Design review of a nanobody against a Lachnospiraceae DUF1492 protein

The target was a DUF1492 domain-containing protein from Lachnospiraceae. Its site was a largely helical surface, rich in acidic side chains and bordered by the C-terminal tail.

Target sequence: MEAVRKENDRKKEYLKSYQEAVREEQRIKDEIEQLRLDKMCPSVILDDMPHSHNQTDLSAYAARLDSLMLDLKCKLEDKTELRHEINERINSMHCENQKTLLWLRYIQGMNFAEISVRMHYEYGYVLRMHGRSLRNFPLDEK

Starting nanobody: QVQLQESGGGLVQPGGSLRLSCAASGTDSSLERMGWYRQAPGKERELVASILIGGTTKYAESVEGRFTISRDNVKNTLYLQMNSLKPEDTAMYYCRDRRTGSWGQGTQVTVSS

The predicted pose of the binder on its target:
């Protein structure tokens, strides 16, 4: 069953991609905030240097901020698209319990212990159902 | 990690065609979630075509029916076939690995008579 295990790993990586995008979005937001904080407390202004130094600092700041804002915009688009596509694929499945499990795990971001409590199933049973859910999860081709 | 290198841009007349290539390399360089973006002078960079792990493709309305995104997993290369090119398609075109956020350096497409 090596081919089944490899396909399930690929499906798991795809399913994880939404929460990964959520974490990347937050990382970019944090970097933007840190950049703004660094600008608010610069130690370079009191050097009495020519305007070209101050202009270069502002230009570098603006360029970095523009880059981060582009990355944030693109990651928000990525996240939104992934959530939608994963939801559509989950919703096409036939077993309601398997749909709920995958949604709680990969959209809501719950761990299996939390899912066990939420769904009122034994932890071991949740793990086995997750394996079956991956096998039934539709990821076309390959 | 992932290195992306675009090629295939150039000068073409309205109504012409170009095929852009994006060679992917580096550790864990897969083409599972990829996109082509473009940026015209003075405008924001915009997504024009994307391809997902299951092979689903999506296009911006402005290019739908004229552009086709595809990939070759053997060559580890992403393509953008651009047909019926218009002056409005003039821009720097970038490929992006949407999984990692990595960008290529871009290739210029100029549509002019």
């Amino acid at each position: 069953m090596e081919a089944v295990r490899k396909e399930n790993d690929r499906k798991k990586e795809y399913l994880k991609s939404y929460q990964e995008a959520v974490r990347e979005e937050q990382r970019i937001k944090d970097e933007i905030e840190q950049l703004r904080l660094d600008k608010m407390c610069p130690s370079v202004i009191l050097d009495d240097m020519p305007h070209s130094h101050n202009q270069t600092d502002l230009s570098a700041y603006a360029a970095r901020l523009d880059s981060l804002m582009l990355d944030l915009k693109c990651k928000l688009e990525d996240k939104t698209e992934l959530r939608h596509e994963i939801n559509e694929r989950i919703n096409s499945m036939h077993c309601e319990n398997q749909k709920t499990l995958l949604w709680l795990r990969y959209i809501q971001g719950m761990n299996f212990a939390e899912i066990s409590v939420r769904m009122h199933y034994e932890y071991g049973y949740v793990l086995r159902m997750h394996g079956r859910s991956l096998r039934n999860f539709p990821l076309d081709e390959k | 990690q992932v290195q992306l290198q675009e090629s295939g841009g150039g000068l073409v007349q309205p109504g012409g065609s170009l095929r852009l290539s994006c060679a992917a390399s580096g550790t864990d360089s897969s083409l599972e979630r990829m996109g082509w973006y473009r940026q015209a002078p003075g405008k924001e960079r915009e997504l024009v075509a994307s391809i997902l792990i299951g092979g689903t493709t999506k296009y911006a309305e402005s290019v739908e029916g004229r552009f086709t995104i595809s990939r070759d997993n053997v060559k580890n290369t992403l393509y953008l076939q651009m047909n019926s090119l218009k002056p409005e398609d003039t821009a720097m075109y970038y490929c992006r690995d949407r999984r990692t956020g990595s960008w290529g350096q871009g290739t210029q497409v100029t549509v002019s008579s």

Numbering runs sequentially along each chain and follows no antibody scheme. In the starting model, the binder's framework residues Tyr37, Arg45 and Trp103 covered target Leu70 and Cys74. From CDR3, Arg96 and Arg98 formed salt bridges with target Asp78, and Arg98 also reached target Glu81. Arg33 of CDR1 rested against target Leu82, while CDR2 met target Tyr14, Glu85 and Leu139.

Every structure and effect on binding described here was computed, and none was measured. Each mutant was compared with the parent sequence, meaning the best design at that point.

1. I53P, in CDR2, was expected to help. Proline kept the isoleucine's contacts with target Tyr14 and Leu139. Binder Thr56 gained a hydrogen bond to target Arg89, although binder Glu32 came near the similarly charged target Glu141. Proline restricts the backbone and may have steadied the loop while preserving its nonpolar contacts. This mutant became the parent sequence.

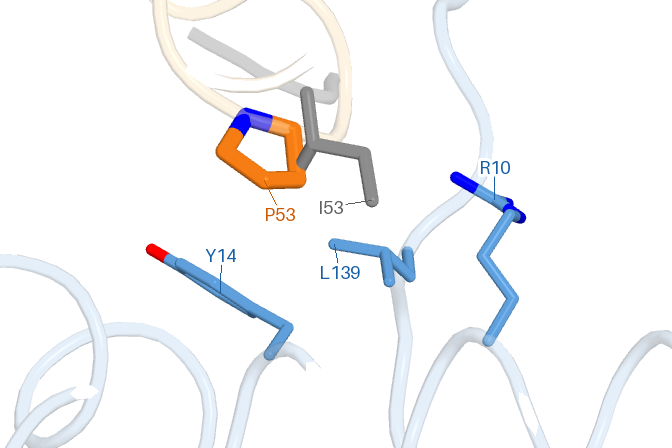
I53P with target Arg10, Tyr14 and Leu139, showing the old side chain in gray, the new in orange and target residues in blue. These views use one predicted model apiece and draw its polar contacts as dashes; a bond that most other predictions lack is treated as absent in the text.

2. The CDR2 pair G54A+K58N was also expected to help. Where glycine had only grazed the target, Ala54 lay against target Glu85 and made backbone hydrogen bonds to it and Arg89. Binder position 58 exchanged a salt bridge with target Glu85 for a hydrogen bond and close contact with Glu81. Binder Arg33 gained a salt bridge to target Asp78, and binder Leu47 met target Glu77. The loop probably sat more snugly, but neither mutation could be credited alone. Both were carried into the parent sequence.

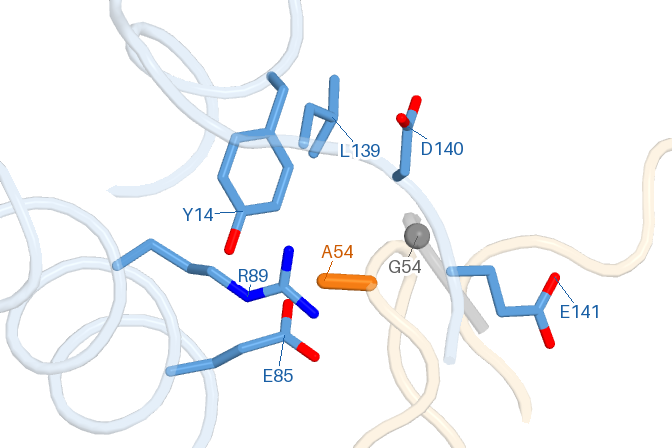
G54A with target Tyr14, Glu85, Arg89 and the tail around Asp140.

3. A54G+G55A was expected to hurt and was not kept. Both binder positions lost their backbone hydrogen bonds to target Glu85, as did neighboring Thr56, and position 54 also let go of target Arg89. Disruption of this backbone network was the likely cost, though the two mutations' shares could not be separated.

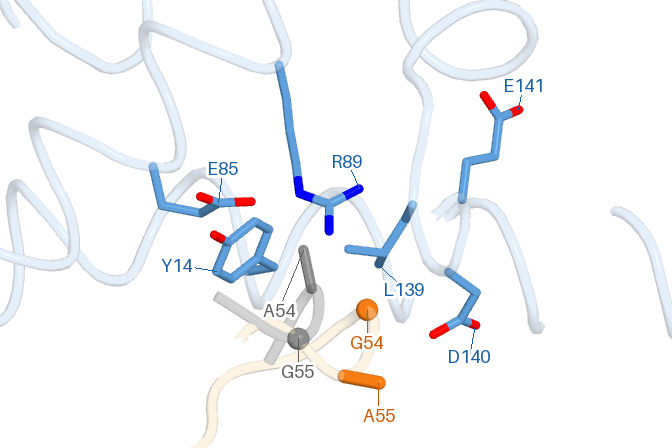
A54G+G55A with target Tyr14, Glu85, Arg89 and Leu139.

4. On its own, G55R was expected to hurt. Arginine reached target Glu141, but the backbone bonds from binder positions 54 and 55 to target Glu85 disappeared. Glycine permits backbone angles that other residues resist, and this CDR2 turn may have needed them. The parent sequence retained Gly55.

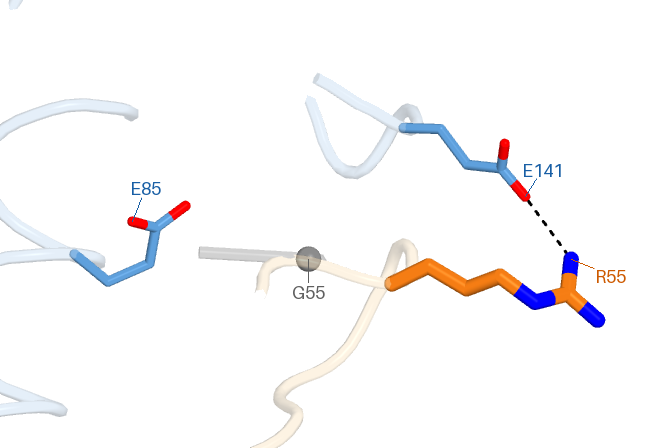
G55R with target Glu85 and Glu141.

5. Little change was expected from P53Y. Proline had touched target Tyr14, and tyrosine extended that contact to Arg10 and Leu139 while hydrogen bonding to target Arg10 and Glu141. The larger footprint brought no predicted advantage, which the contacts did not explain, and Pro53 stayed.

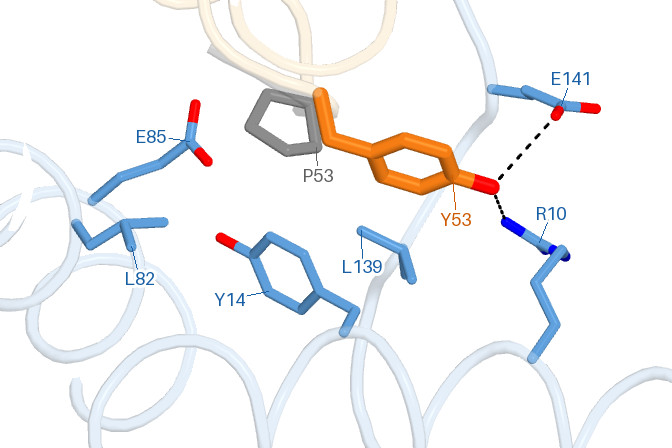
P53Y with target Arg10, Tyr14, Leu139 and Glu141.

6. L52I+R98S, spanning CDR2 and CDR3, was expected to hurt badly. Isoleucine still touched target Glu85 but no longer Glu81. Serine kept the backbone hydrogen bond to target Lys75 but lost arginine's contact with Asp78 and salt bridge to Glu81. Both mutations thus withdrew from the same target glutamate, and either could have contributed. Neither was kept.

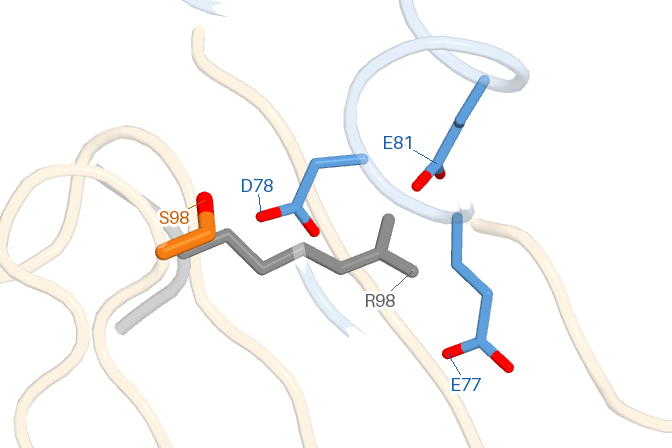
R98S with target Glu77, Asp78 and Glu81.

7. S50L, at the start of CDR2, was expected to hurt greatly. Serine's hydrogen bond to target Glu81 gave way to simple contact, and binder Leu47 and Leu52 lost touch with target Glu77 and Glu81, respectively. A bulkier side chain probably crowded this spot while depriving the carboxylate of a partner. Ser50 remained.

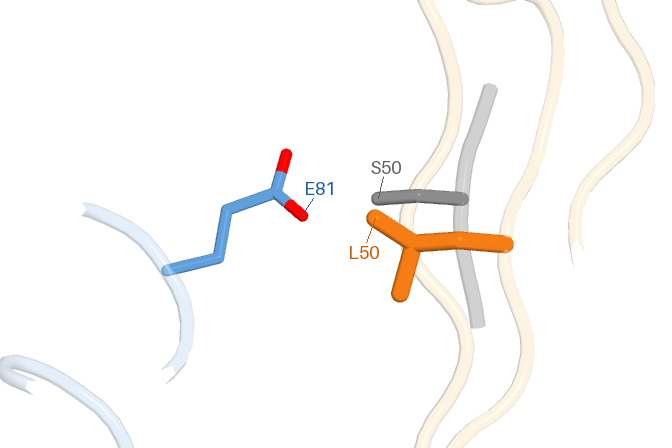
S50L with target Glu81.

8. T57I was expected neither to help nor to hurt. Although position 57 lay in CDR2, neither threonine nor isoleucine made a lasting contact with the target, which probably explained the tolerance. The parent sequence was unchanged.

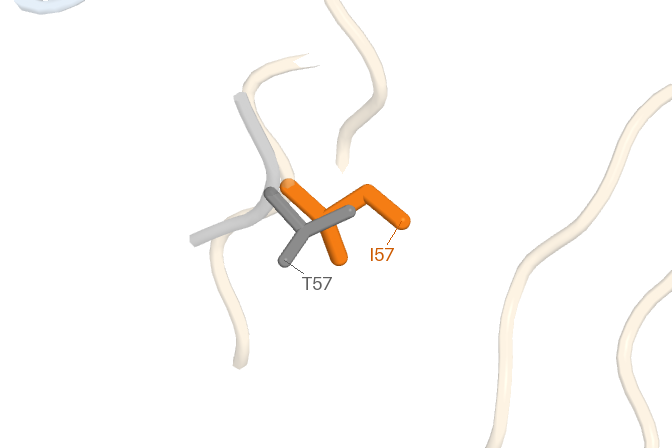
T57I, with no target residue near enough to be drawn.

9. The CDR2 mutation L52N was expected to hurt. Leucine had lain against target Glu81 and Glu85, whereas asparagine offered a hydrogen bond to Glu85. Binder Arg33 also lost its salt bridge to target Asp78 and met Tyr14. Glutamate has a nonpolar stem as well as a charged tip, and covering those stems may have been worth more than the new bond. Leu52 was retained.

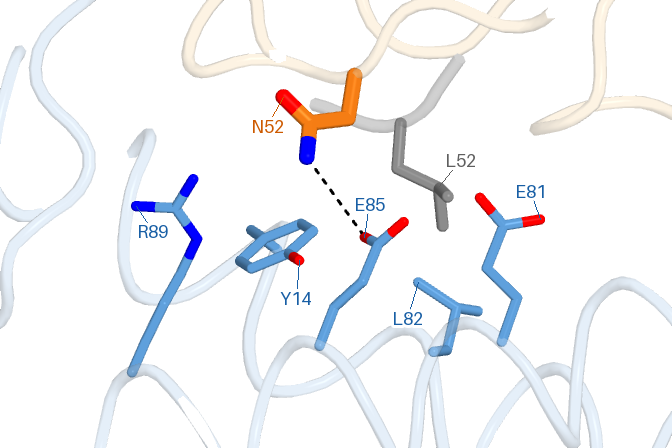
L52N with target Tyr14, Glu81, Leu82 and Glu85.

10. In CDR3, R98W was expected to hurt severely and was dropped. Tryptophan preserved the backbone bond to target Lys75 and lay against Asp78 and Glu81, but could not form the salt bridge. With so much contact preserved, the missing positive charge seemed a likely cause, perhaps compounded by the rigid ring.

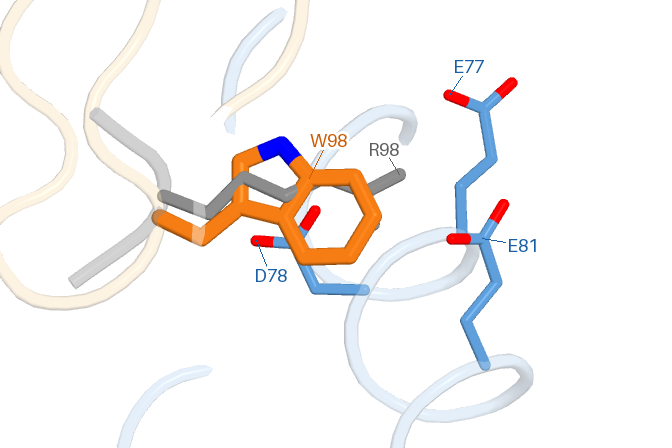
R98W with target Glu77, Asp78 and Glu81.

11. G55K was expected to hurt. Lysine found no stable partner on the target, and binder positions 54 and 55 again lost their backbone bonds to target Glu85. A positive charge near an acidic surface apparently could not make up for disturbing the turn, and the parent sequence stood.

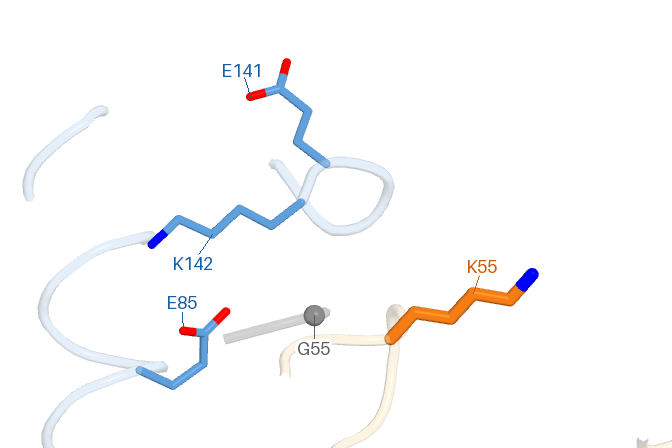
G55K with target Glu85, Glu141 and Lys142.

12. R98Y was expected to hurt a great deal. Tyrosine stayed against target Asp78 but lost both the salt bridge to Glu81 and the backbone bond to Lys75. In CDR2, Ala54 also lost its bonds to target Glu85 and Arg89, suggesting that the disturbance spread across the interface. Arg98 was kept.

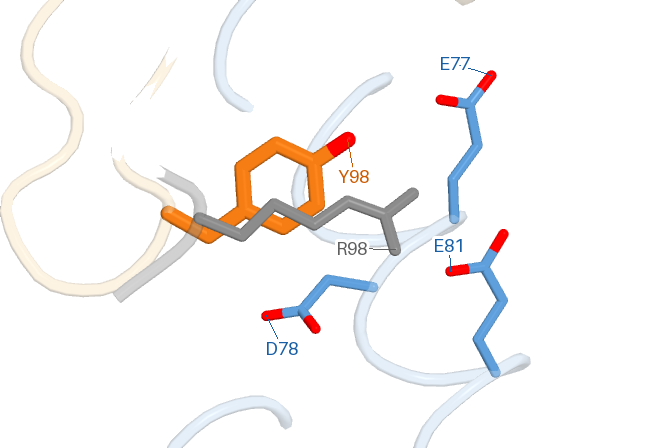
R98Y with target Glu77, Asp78 and Glu81.

13. Together, R33H+S50K in CDR1 and CDR2 were expected to hurt considerably. Histidine kept the contact with target Leu82 and avoided arginine's closeness to the positive Lys75, but gave up the salt bridge to Asp78. Binder Lys50 formed a salt bridge to target Glu81, while framework contacts with target Lys73 and Glu77 were lost. Crowding at position 50 would fit the S50L result, but this pair did not isolate it. Both were discarded.

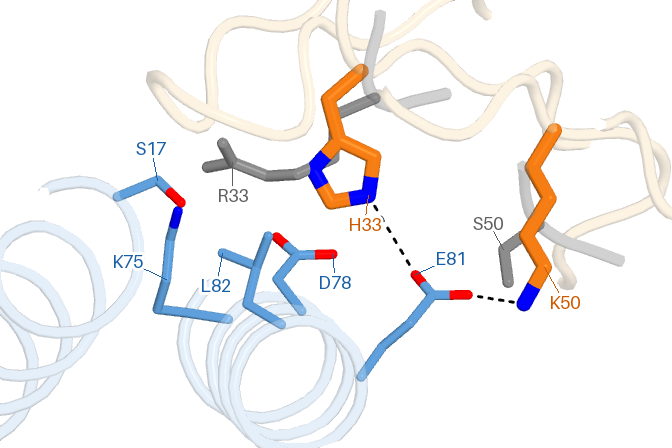
R33H+S50K with target Lys75, Asp78, Glu81 and Leu82.

14. The G55L mutation was expected to hurt and was not adopted. Leucine only brushed target Glu141, and the backbone bonds from binder positions 54 and 55 to target Glu85 were again absent. Charged and nonpolar replacements had behaved alike, pointing to backbone geometry as the probable constraint.

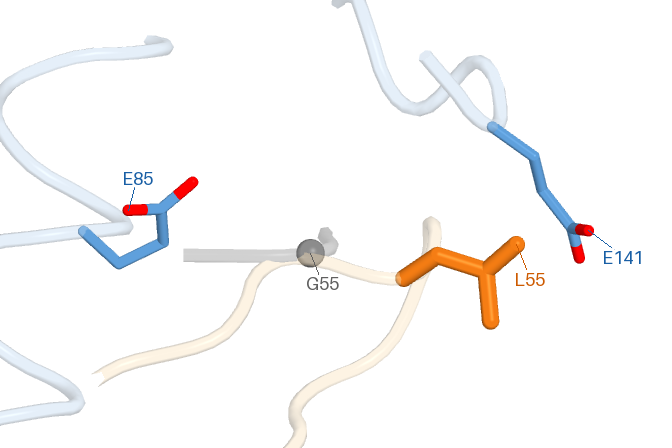
G55L with target Glu85 and Glu141.

15. L52Y was expected to hurt. Tyrosine covered target Glu81, Leu82 and Glu85 and hydrogen bonded to Glu81. However, binder Ala54 lost its backbone bond to target Glu85, and binder Arg96 came near the positive target Lys75. The ring may have been too large for the loop to sit as before. Leucine stayed.

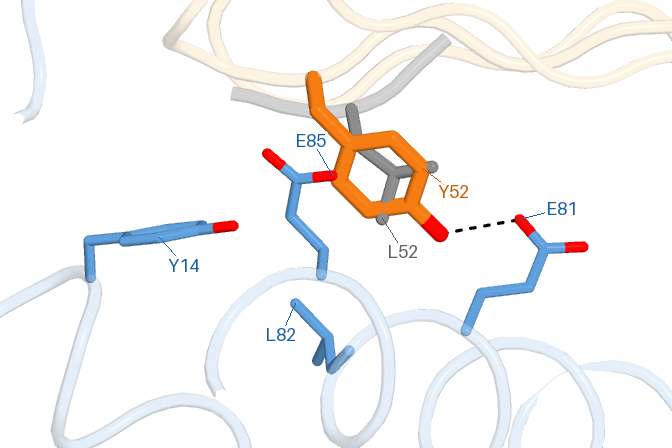
L52Y with target Tyr14, Glu81, Leu82 and Glu85.

16. Combining L52Q+T56R in CDR2 was expected to hurt. Glutamine hydrogen bonded to target Glu81 and arginine formed a salt bridge to target Glu88, with both still touching Glu85. Yet threonine's hydrogen bonds to target Glu85 vanished, along with the backbone bonds from binder Ala54. The new polar contacts apparently did not repay that loss, and neither mutation was carried forward.

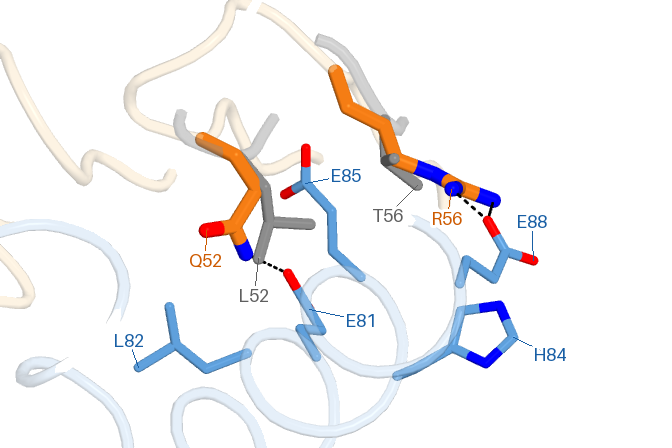
L52Q+T56R with target Glu81, His84, Glu85 and Glu88.

17. S29A+R98A was expected to hurt, leaving the parent sequence in place. Position 29, in CDR1, had no persistent target contact in either form. Ala98 kept the backbone bond to target Lys75 but lost the side-chain contacts with Asp78 and Glu81, making it the likelier cause. The contacts did not show why this mutant suffered less than the others lacking Arg98.

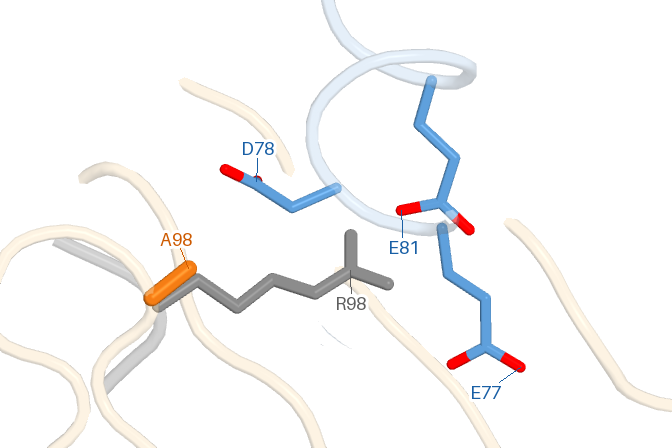
R98A with target Glu77, Asp78 and Glu81.

The best design overall was mutant 2, carrying I53P+G54A+K58N. It was predicted to be a far better binder than the starting nanobody, and its interface was modelled with confidence.

Final sequence: QVQLQESGGGLVQPGGSLRLSCAASGTDSSLERMGWYRQAPGKERELVASILPAGTTNYAESVEGRFTISRDNVKNTLYLQMNSLKPEDTAMYYCRDRRTGSWGQGTQVTVSS

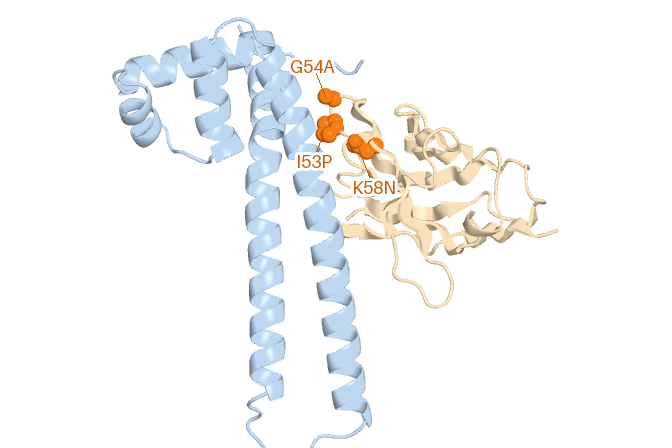
The final complex, with the target in pale blue, the binder in pale orange and side chains that differ from the start as orange spheres.

The predictions favored a binder that followed the target's acidic stripe of Asp78, Glu81 and Glu85 with a different chemistry at each point. Binder Arg33 and Arg98 supplied long, positive side chains for target Asp78 and Glu81, respectively. The binder's small polar Ser50 and Asn58 hydrogen bonded to target Glu81, and its medium-sized nonpolar Leu52 spanned target Glu81 and Glu85. A compact binder turn of Pro53, Ala54, Gly55 and Thr56 presented its backbone to target Glu85 and Arg89. Framework Tyr37, Arg45 and Trp103 covered target Leu70 and Cys74, and binder Arg96 paired with target Asp71, although none of these was varied.

Tyrosine at binder position 53 and isoleucine at 57 were tolerated without predicted gain. The predictions argued against replacing Arg98 with an uncharged residue, enlarging Ser50, adding a side chain at Gly55, or making Leu52 polar or aromatic. They favored keeping the salt bridge from binder Arg98 to target Glu81, and the backbone bonds to target Glu85, over adding contacts at the edge of the site.